# Designing a minibinder for Pseudomonas quinone oxidoreductase 2

Target, quinone oxidoreductase 2: MGKVLITGASGKLGSAVVRSLVTKVSAADVVAMVRDTSKAQRLVDLGVEIRSGDYMNFESLVSAFAGVEKLYLVSAVAFSDRVQQHKNVIDAARMAGVRHVIYTSIQRISDDFCPIEGVTASDLETEALLKSSGLDYTIVRHPLYADVLPMYIGDDAAKEGFSAPAGQGRVPLTNIDELAEGGAVLLSQSGHEHRVYLLNSGQAWSFAEIAAALSRMTGKAIGYQPISNEAFIAAREAEGWPAHVANFLGGWFNAIEKGAFDQTSRTLEELIGRKPKGLEAIIRDAFKL

Starting binder: MSEKVLRFFNKFSRTVLSFKRYMKDLYGEDALDFLFKTFPPGTDSEEEREAFREFYDSLDELD

A model of the two together, with the target as the first chain:
């Protein structure tokens, strides 16, 4: 087996893919790419090779990808030069002789339905770059990560309840660790070339259902108060959030409210060989209950 | 320390700190570019950019 490289390995998704992949293939065949190798001790402890690479430094990427057969491209931070960063990785992968790239994109019903500013357009453009690159590709479309739920509804939601502009919208909340396991399975197997997969928990929940689950788990009356998107943004700004971030969260909620994340899939279940975590397990992890 | 950097530190709140820790956890070292775009630049000075990076790295020590 040629080497498998995971970009963005200092982050939660990339590091989780590395951790899962070493249970499926030899750690000697796994490469974790980070910008600063002096801060990668947790990855060193897994027995994988560490390489330095920076999405904005094309030569660093070509060098990091030497001898790499498969590459897991963790999508860059929203509001960054995402498309340029992804293009650099794709172009460097082609130059270095990488054969197969997996890209982490966003779940959507269609390209034009409720795009999220800073995310949907850049994911669409990256998917197009990858499909036209001449590389084998796999695109995994991820939902709202369960791990970020406290950022969206508040760290204190499990004590005080929450307001959100989600209406009756539903989300197939999925833990990053399980999405990472799905990615590791794809990296460890052949036969996934030129596929677009929707990966999520297989169940979608309303925010009223989230509140009900919080109530059951805490023994408290935890409520969900639907509010307007404008009221949500104003409240976040009043709490000290930069306007840029408040609007970004508002964009996610607008898509949720309009049903952009209602769709579920069994593909993750099939990849990992078990049903993904249900709502109570997700909430327990996210709020440390 | 410049007044712009000091005002950044003085906006420091539990909510903003939690957000920065979360973004650092989620994106690792790649979150730094996002933070520069999210907070208005106070300067193009490399010295002040490095001070901001050092502040950003210090958020891990509050765990």
């Amino acid at each position: 087996m040629g080497k498998v490289l995971i970009t963005g390995a200092s982050g939660k998704l990339g590091s989780a893919v590395v951790r899962s992949l070493v249970t499926k293939v030899s750690a000697a065949d796994v490469v974790a790419m980070v910008r600063d190798t002096s801060k990668a001790q947790r990855l060193v402890d897994l027995g994988v090779e560490i390489r330095s690479g920076d999405y904005m430094n094309f030569e660093s990427l070509v060098s990091a990808f030497a001898g790499v057969e498969k590459l897991y491209l963790v999508s860059a931070v929203a509001f960054s030069d995402r498309v340029q960063q992804h293009k650099n990785v794709i172009d460097a992968a082609r130059m270095a002789g990488v054969r197969h790239v997996i890209y982490t994109s966003i779940q959507r019903i269609s390209d034009d339905f409720c795009p999220i500013e800073g995310v949907t357009a850049s994911d669409l453009e990256t998917e197009a770059l990858l499909k036209s690159s001449g590389l084998d590709y796999t695109i995994v479309r991820h939902p709202l990560y369960a791990d970020v739920l406290p950022m969206y509804i508040g760290d204190d939601a499990a004590k005080e309840g929450f307001s959100a502009p989600a209406g009756q919208g539903r989300v197939p909340l999925t833990n990053i660790d399980e999405l990472a396991e799905g990615g590791a399975v794809l990296l460890s197997q052949s036969g996934h070339e030129h596929r677009v997969y929707l990966l999520n928990s297989g169940q979608a929940w309303s925010f009223a259902e989230i509140a009900a689950a919080l109530s059951r788990m805490t023994g408290k009356a935890i409520g969900y108060q639907p509010i307007s998107n404008e009221a949500f943004i104003a409240a976040r700004e009043a709490e000290g959030w930069p306007a840029h971030v408040a609007n970004f969260l508002g964009g996610w909620f607008n898509a949720i409210e309009k049903g952009a994340f209602d769709q579920t899939s069994r593909t993750l279940e099939e990849l990992i060989g078990r049903k993904p975590k249900g709502l109570e397990a997700i909430i327990r992890d996210a709020f440390k209950l | 320390m410049s007044e712009k950097v000091l005002r950044f530190f003085n906006k420091f709140s539990r909510t903003v700190l939690s957000f920065k820790r979360y973004m650092k956890d989620l994106y690792g070292e790649d979150a730094l570019d996002f933070l520069f775009k999210t907070f208005p630049p106070g300067t193009d000075s490399e010295e002040e950019r490095e001070a901001f990076r050092e502040f950003y790295d210090s958020l891990d020590e509050l765990d």

Every structure and outcome here comes from computational prediction, not from an experiment.

## Where binder helices 2 and 3 meet

Problem: What does L26Q+Y27I do to the starting binder?

Solution: Predicted binding is greatly reduced. Binder L26 packs on target Y145 and V148, and binder Y27 on target V77, but the variant cannot be placed reliably. Polar glutamine may suit that hydrophobic patch poorly, though either edit could be responsible.

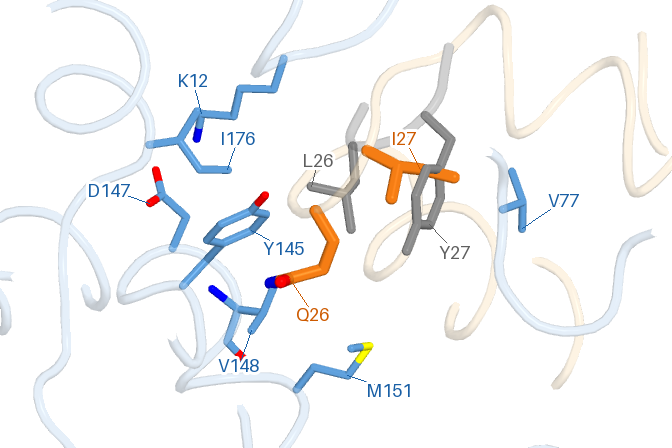
L26Q+Y27I overlaid on the starting pose near target V77, Y145 and V148, with old side chains gray, new ones orange and target residues blue. Throughout, dashed lines are the polar contacts of just the one model drawn; the text goes by what most predictions agree on, which may be fewer bonds.

Problem: How does L26E+E29W fare?

Solution: It ranks far worse, again without a dependable pose. It puts a charge in place of the packed leucine and removes binder E29, which hydrogen-bonds to target S10, R35 and D36. Either could be costly, and the starting design remains the current lead.

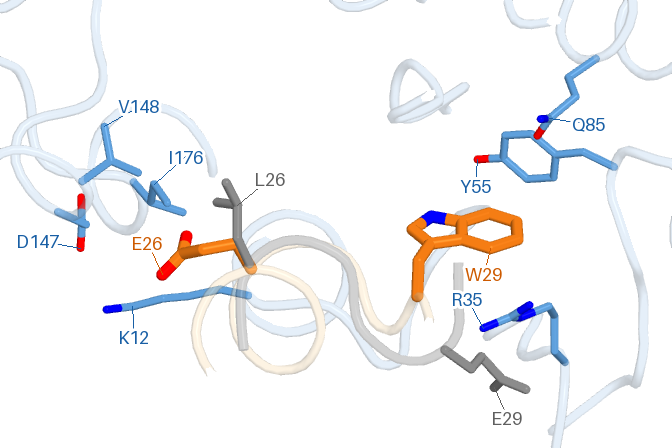
L26E+E29W with target K12, R35 and V148.

## Near target D155, W241 and P242

Problem: What follows from R14Y+L32I?

Solution: Predicted binding is greatly improved, making this variant the current lead. In helix 2, binder position 14 trades a salt bridge with target D156 for packing on target D155, while binder S13 and T15 gain hydrogen bonds to target E239. Binder I32 only grazes target R35. Tyrosine may seat the helix better, but the edits are not tested separately.

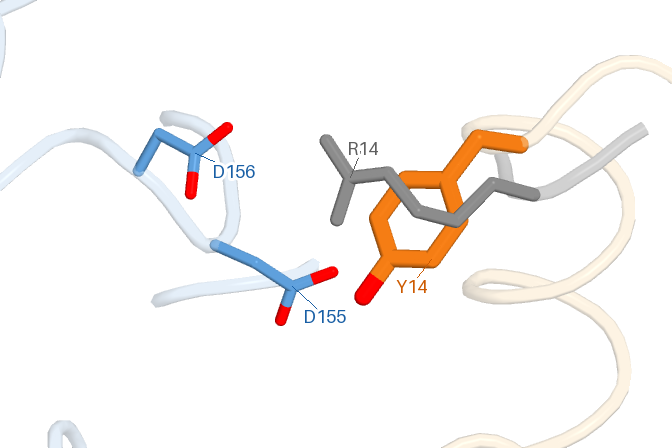
R14Y with target D155 and D156.

Problem: What about T38N+E46K?

Solution: The variant ranks better and becomes the current lead. In helix 3, binder T38 packs on target P242, whereas N38 packs on target H244 and hydrogen-bonds to it. An amide suits a histidine partner, a plausible source of the gain. Binder position 46, in helix 4, has no lasting contact either way, though its charge reversal could contribute.

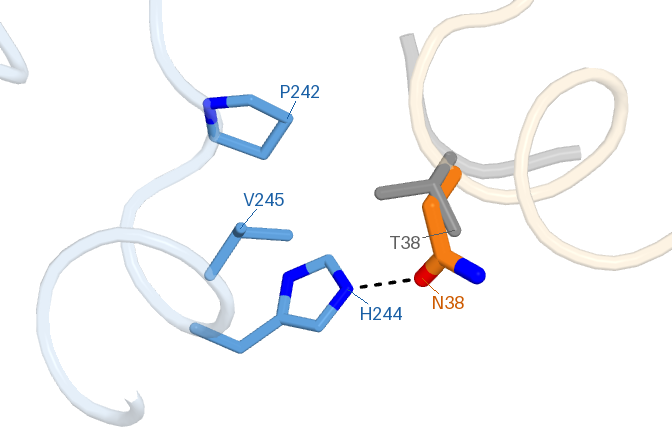
T38N with target P242, H244 and V245.

Problem: How does T15S+Y27H compare?

Solution: Predicted binding is sharply reduced. Binder S15 keeps threonine's hydrogen bonds to target E239 and W241, but stops packing on E239. Binder H27 rests on target V77, as tyrosine does. Such small contact changes do not explain the drop.

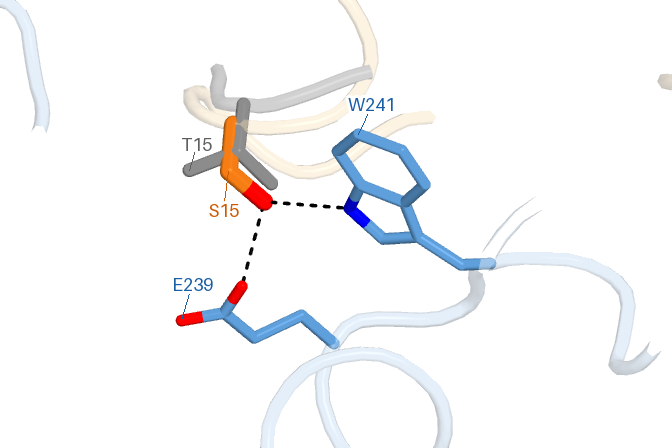
T15S with target E239 and W241.

Problem: And if the pair is T15S+K37R?

Solution: Predicted binding is essentially unchanged, so neither edit is kept. Binder S15 makes the same hydrogen bonds, and neither lysine nor arginine at binder position 37 holds a contact. Serine looks tolerable, which points to Y27H in the previous loss.

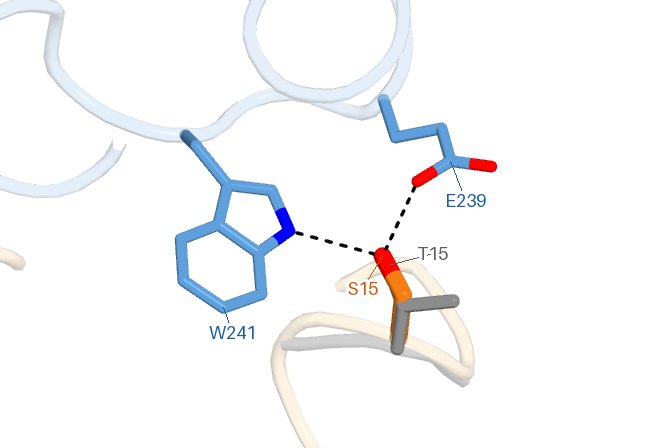
T15S beside target E239 and W241.

Problem: What happens with Y14R+Y27H?

Solution: This variant ranks far worse. Binder Y14 packs on and hydrogen-bonds to target D155 in the current lead, but R14 finds no stable partner. The pose shifts and binder S13 loses target E239, although binder H27 still meets target V77. Both edits are suspects.

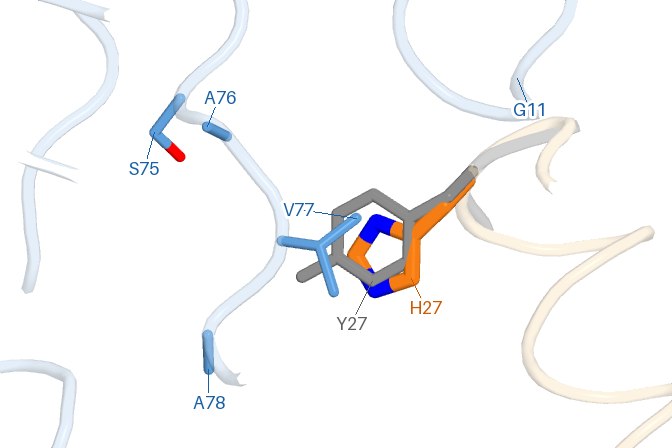
Y27H with target S75, V77 and A78.

Problem: Where does T15S+K20M+Y56F rank?

Solution: It ranks better, and all three edits enter the current lead. Binder S15 retains its hydrogen bonds, while binder positions 20 and 56 stay clear of the target. New contacts appear along helix 3: binder F34 with target A78, binder K37 with target S80, and binder N38 with target F79. The more hydrophobic M20 and F56 might adjust the binder's own packing, but no edit is isolated.

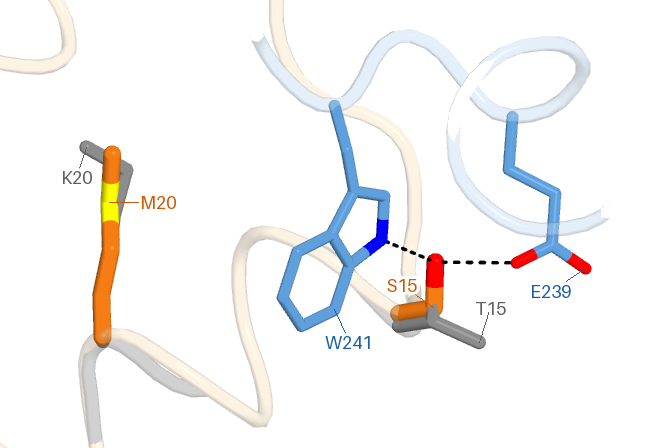
T15S+K20M with target E239 and W241.

## Near target V77 and V148

Problem: What is the effect of Y27H+F36Y+K37R?

Solution: The ranking is about level, and the current lead stays. Binder H27 packs on target V77, and binder position 36 remains out of contact. Binder position 37 swaps a hydrogen bond with target S80 for a salt bridge with target D81. That bridge may offset a cost of histidine, or the updated binder may simply tolerate histidine better.

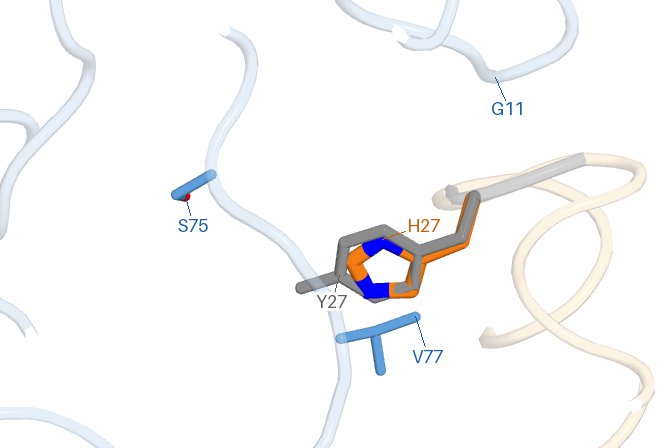
Y27H with target G11, S75 and V77.

Problem: How does helix 2 respond to S15G+Y22M+L26H?

Solution: Predicted binding is reduced. Glycine at binder position 15 has no hydroxyl and loses the hydrogen bonds to target E239 and W241. Binder M22 still packs on target P150 and M151, but lacks tyrosine's contact with target V148 and hydrogen bond to target D155. Binder H26 keeps leucine's contacts and adds target I176. The missing hydroxyls offer a likely explanation, though the edits cannot be separated.

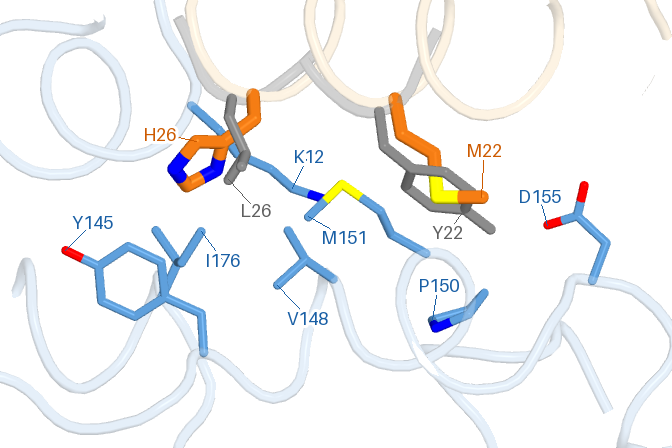
L26H+Y22M with target Y145, V148, M151, D155 and I176.

## Near target G240

Problem: What does V16I+D25E change?

Solution: Predicted binding is about unchanged. The larger binder I16 adds target G240 to valine's contact with target W241. Binder E25 preserves aspartate's salt bridge and backbone hydrogen bond with target K12, and also packs on it. Both edits conserve the chemistry, and neither is kept.

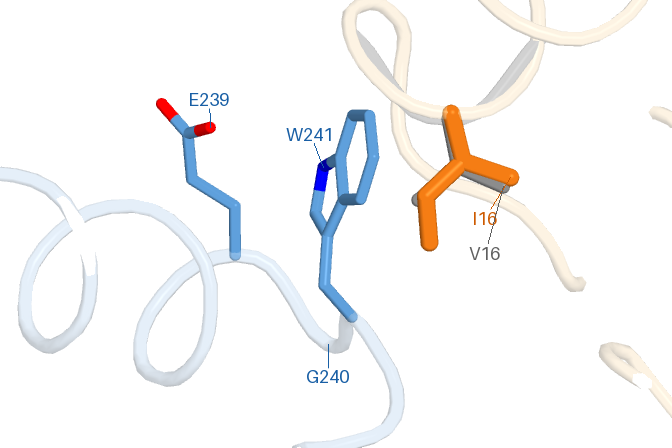
V16I with target E239, G240 and W241.

Problem: How about V16I+A31S?

Solution: This also ranks level with the current lead, which stands. Binder I16 again reaches target G240, and binder position 31 only brushes target V77 as alanine or serine. In both V16I variants, binder F19 gains target L249, so extra contacts need not improve a prediction.

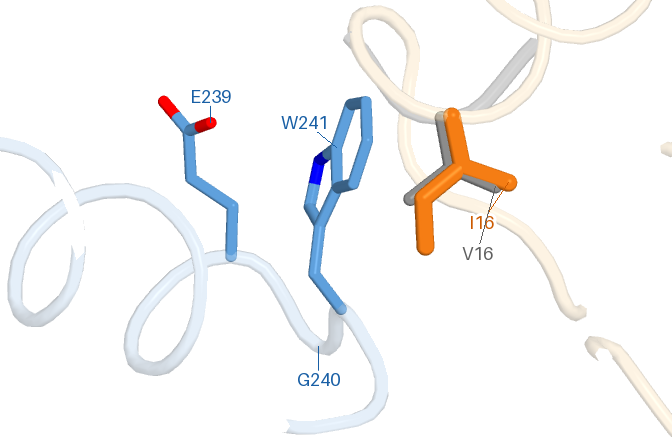
V16I beside target G240 and W241.

## Near target S75 to S80

Problem: What comes of Y27K+F34W?

Solution: The variant ranks worse. Binder K27 still touches target V77 and hydrogen-bonds to the backbone of target S75. Binder W34 keeps target V77 and F79, and replaces packing on target A78 with a hydrogen bond to its backbone. However, binder K37 and N38 lose target S80 and F79, perhaps displaced by the larger ring, and binder D25 loses its salt bridge to target K12.

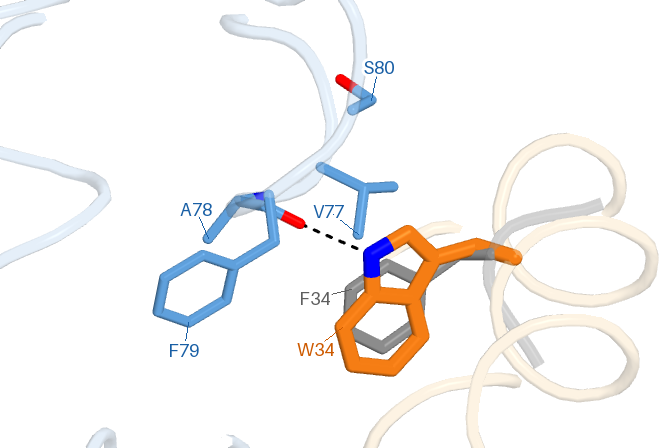
F34W with target V77, A78, F79 and S80.

Problem: What does Y27K+K37R give?

Solution: Predicted binding is greatly reduced. Binder K27 makes the same contacts, and the salt bridge from binder D25 disappears again. Binder R37 loses lysine's bond to target S80 and only skims target F79. Since K37R appears in two neutral variants, Y27K is the likelier cause: a flexible, charged chain may cover target V77 less well than a ring.

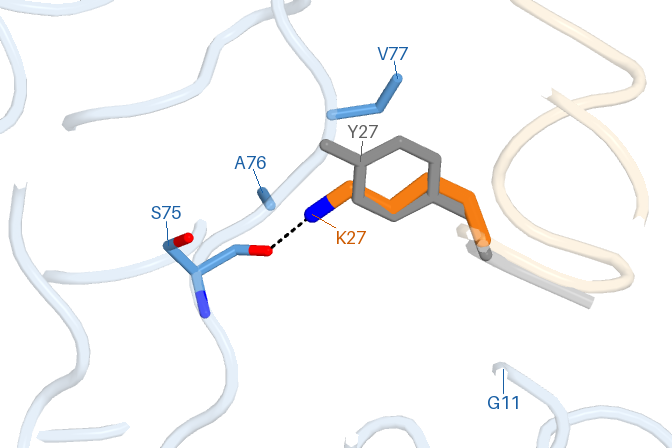
Y27K with target S75, A76 and V77.

## What this target wants

The best design carries R14Y+T15S+K20M+L32I+T38N+E46K+Y56F. It ranks far better than the start and has a confidently predicted interface.

Final binder: MSEKVLRFFNKFSYSVLSFMRYMKDLYGEDAIDFLFKNFPPGTDSKEEREAFREFFDSLDELD

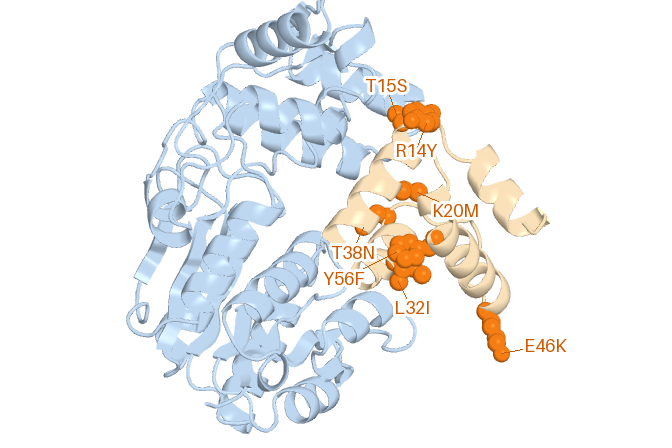
The final complex, with the target pale blue, the binder pale orange and side chains that differ from the start as orange spheres.

The predictions favor hydrophobic and aromatic side chains along binder helices 2 and 3: F19 against target M151, W241 and V245; Y22 and L26 around target V148; and Y27 and F34 on target V77. Binder F19 is never edited, so its role rests on contacts alone.

They also favor well-placed polar groups on the binder: Y14 and Y22 toward target D155, serine or threonine at 15 toward target E239 and W241, an acid at 25 beside target K12, and N38 at target H244. Valine and isoleucine both fit binder position 16.

Bearing in mind that every variant combines edits, the predictions argue against glutamine or glutamate at binder position 26, lysine at 27, a return to arginine at 14, and losing the hydroxyls at 15 and 22 together. Histidine at 27 is risky, tolerated in only one setting.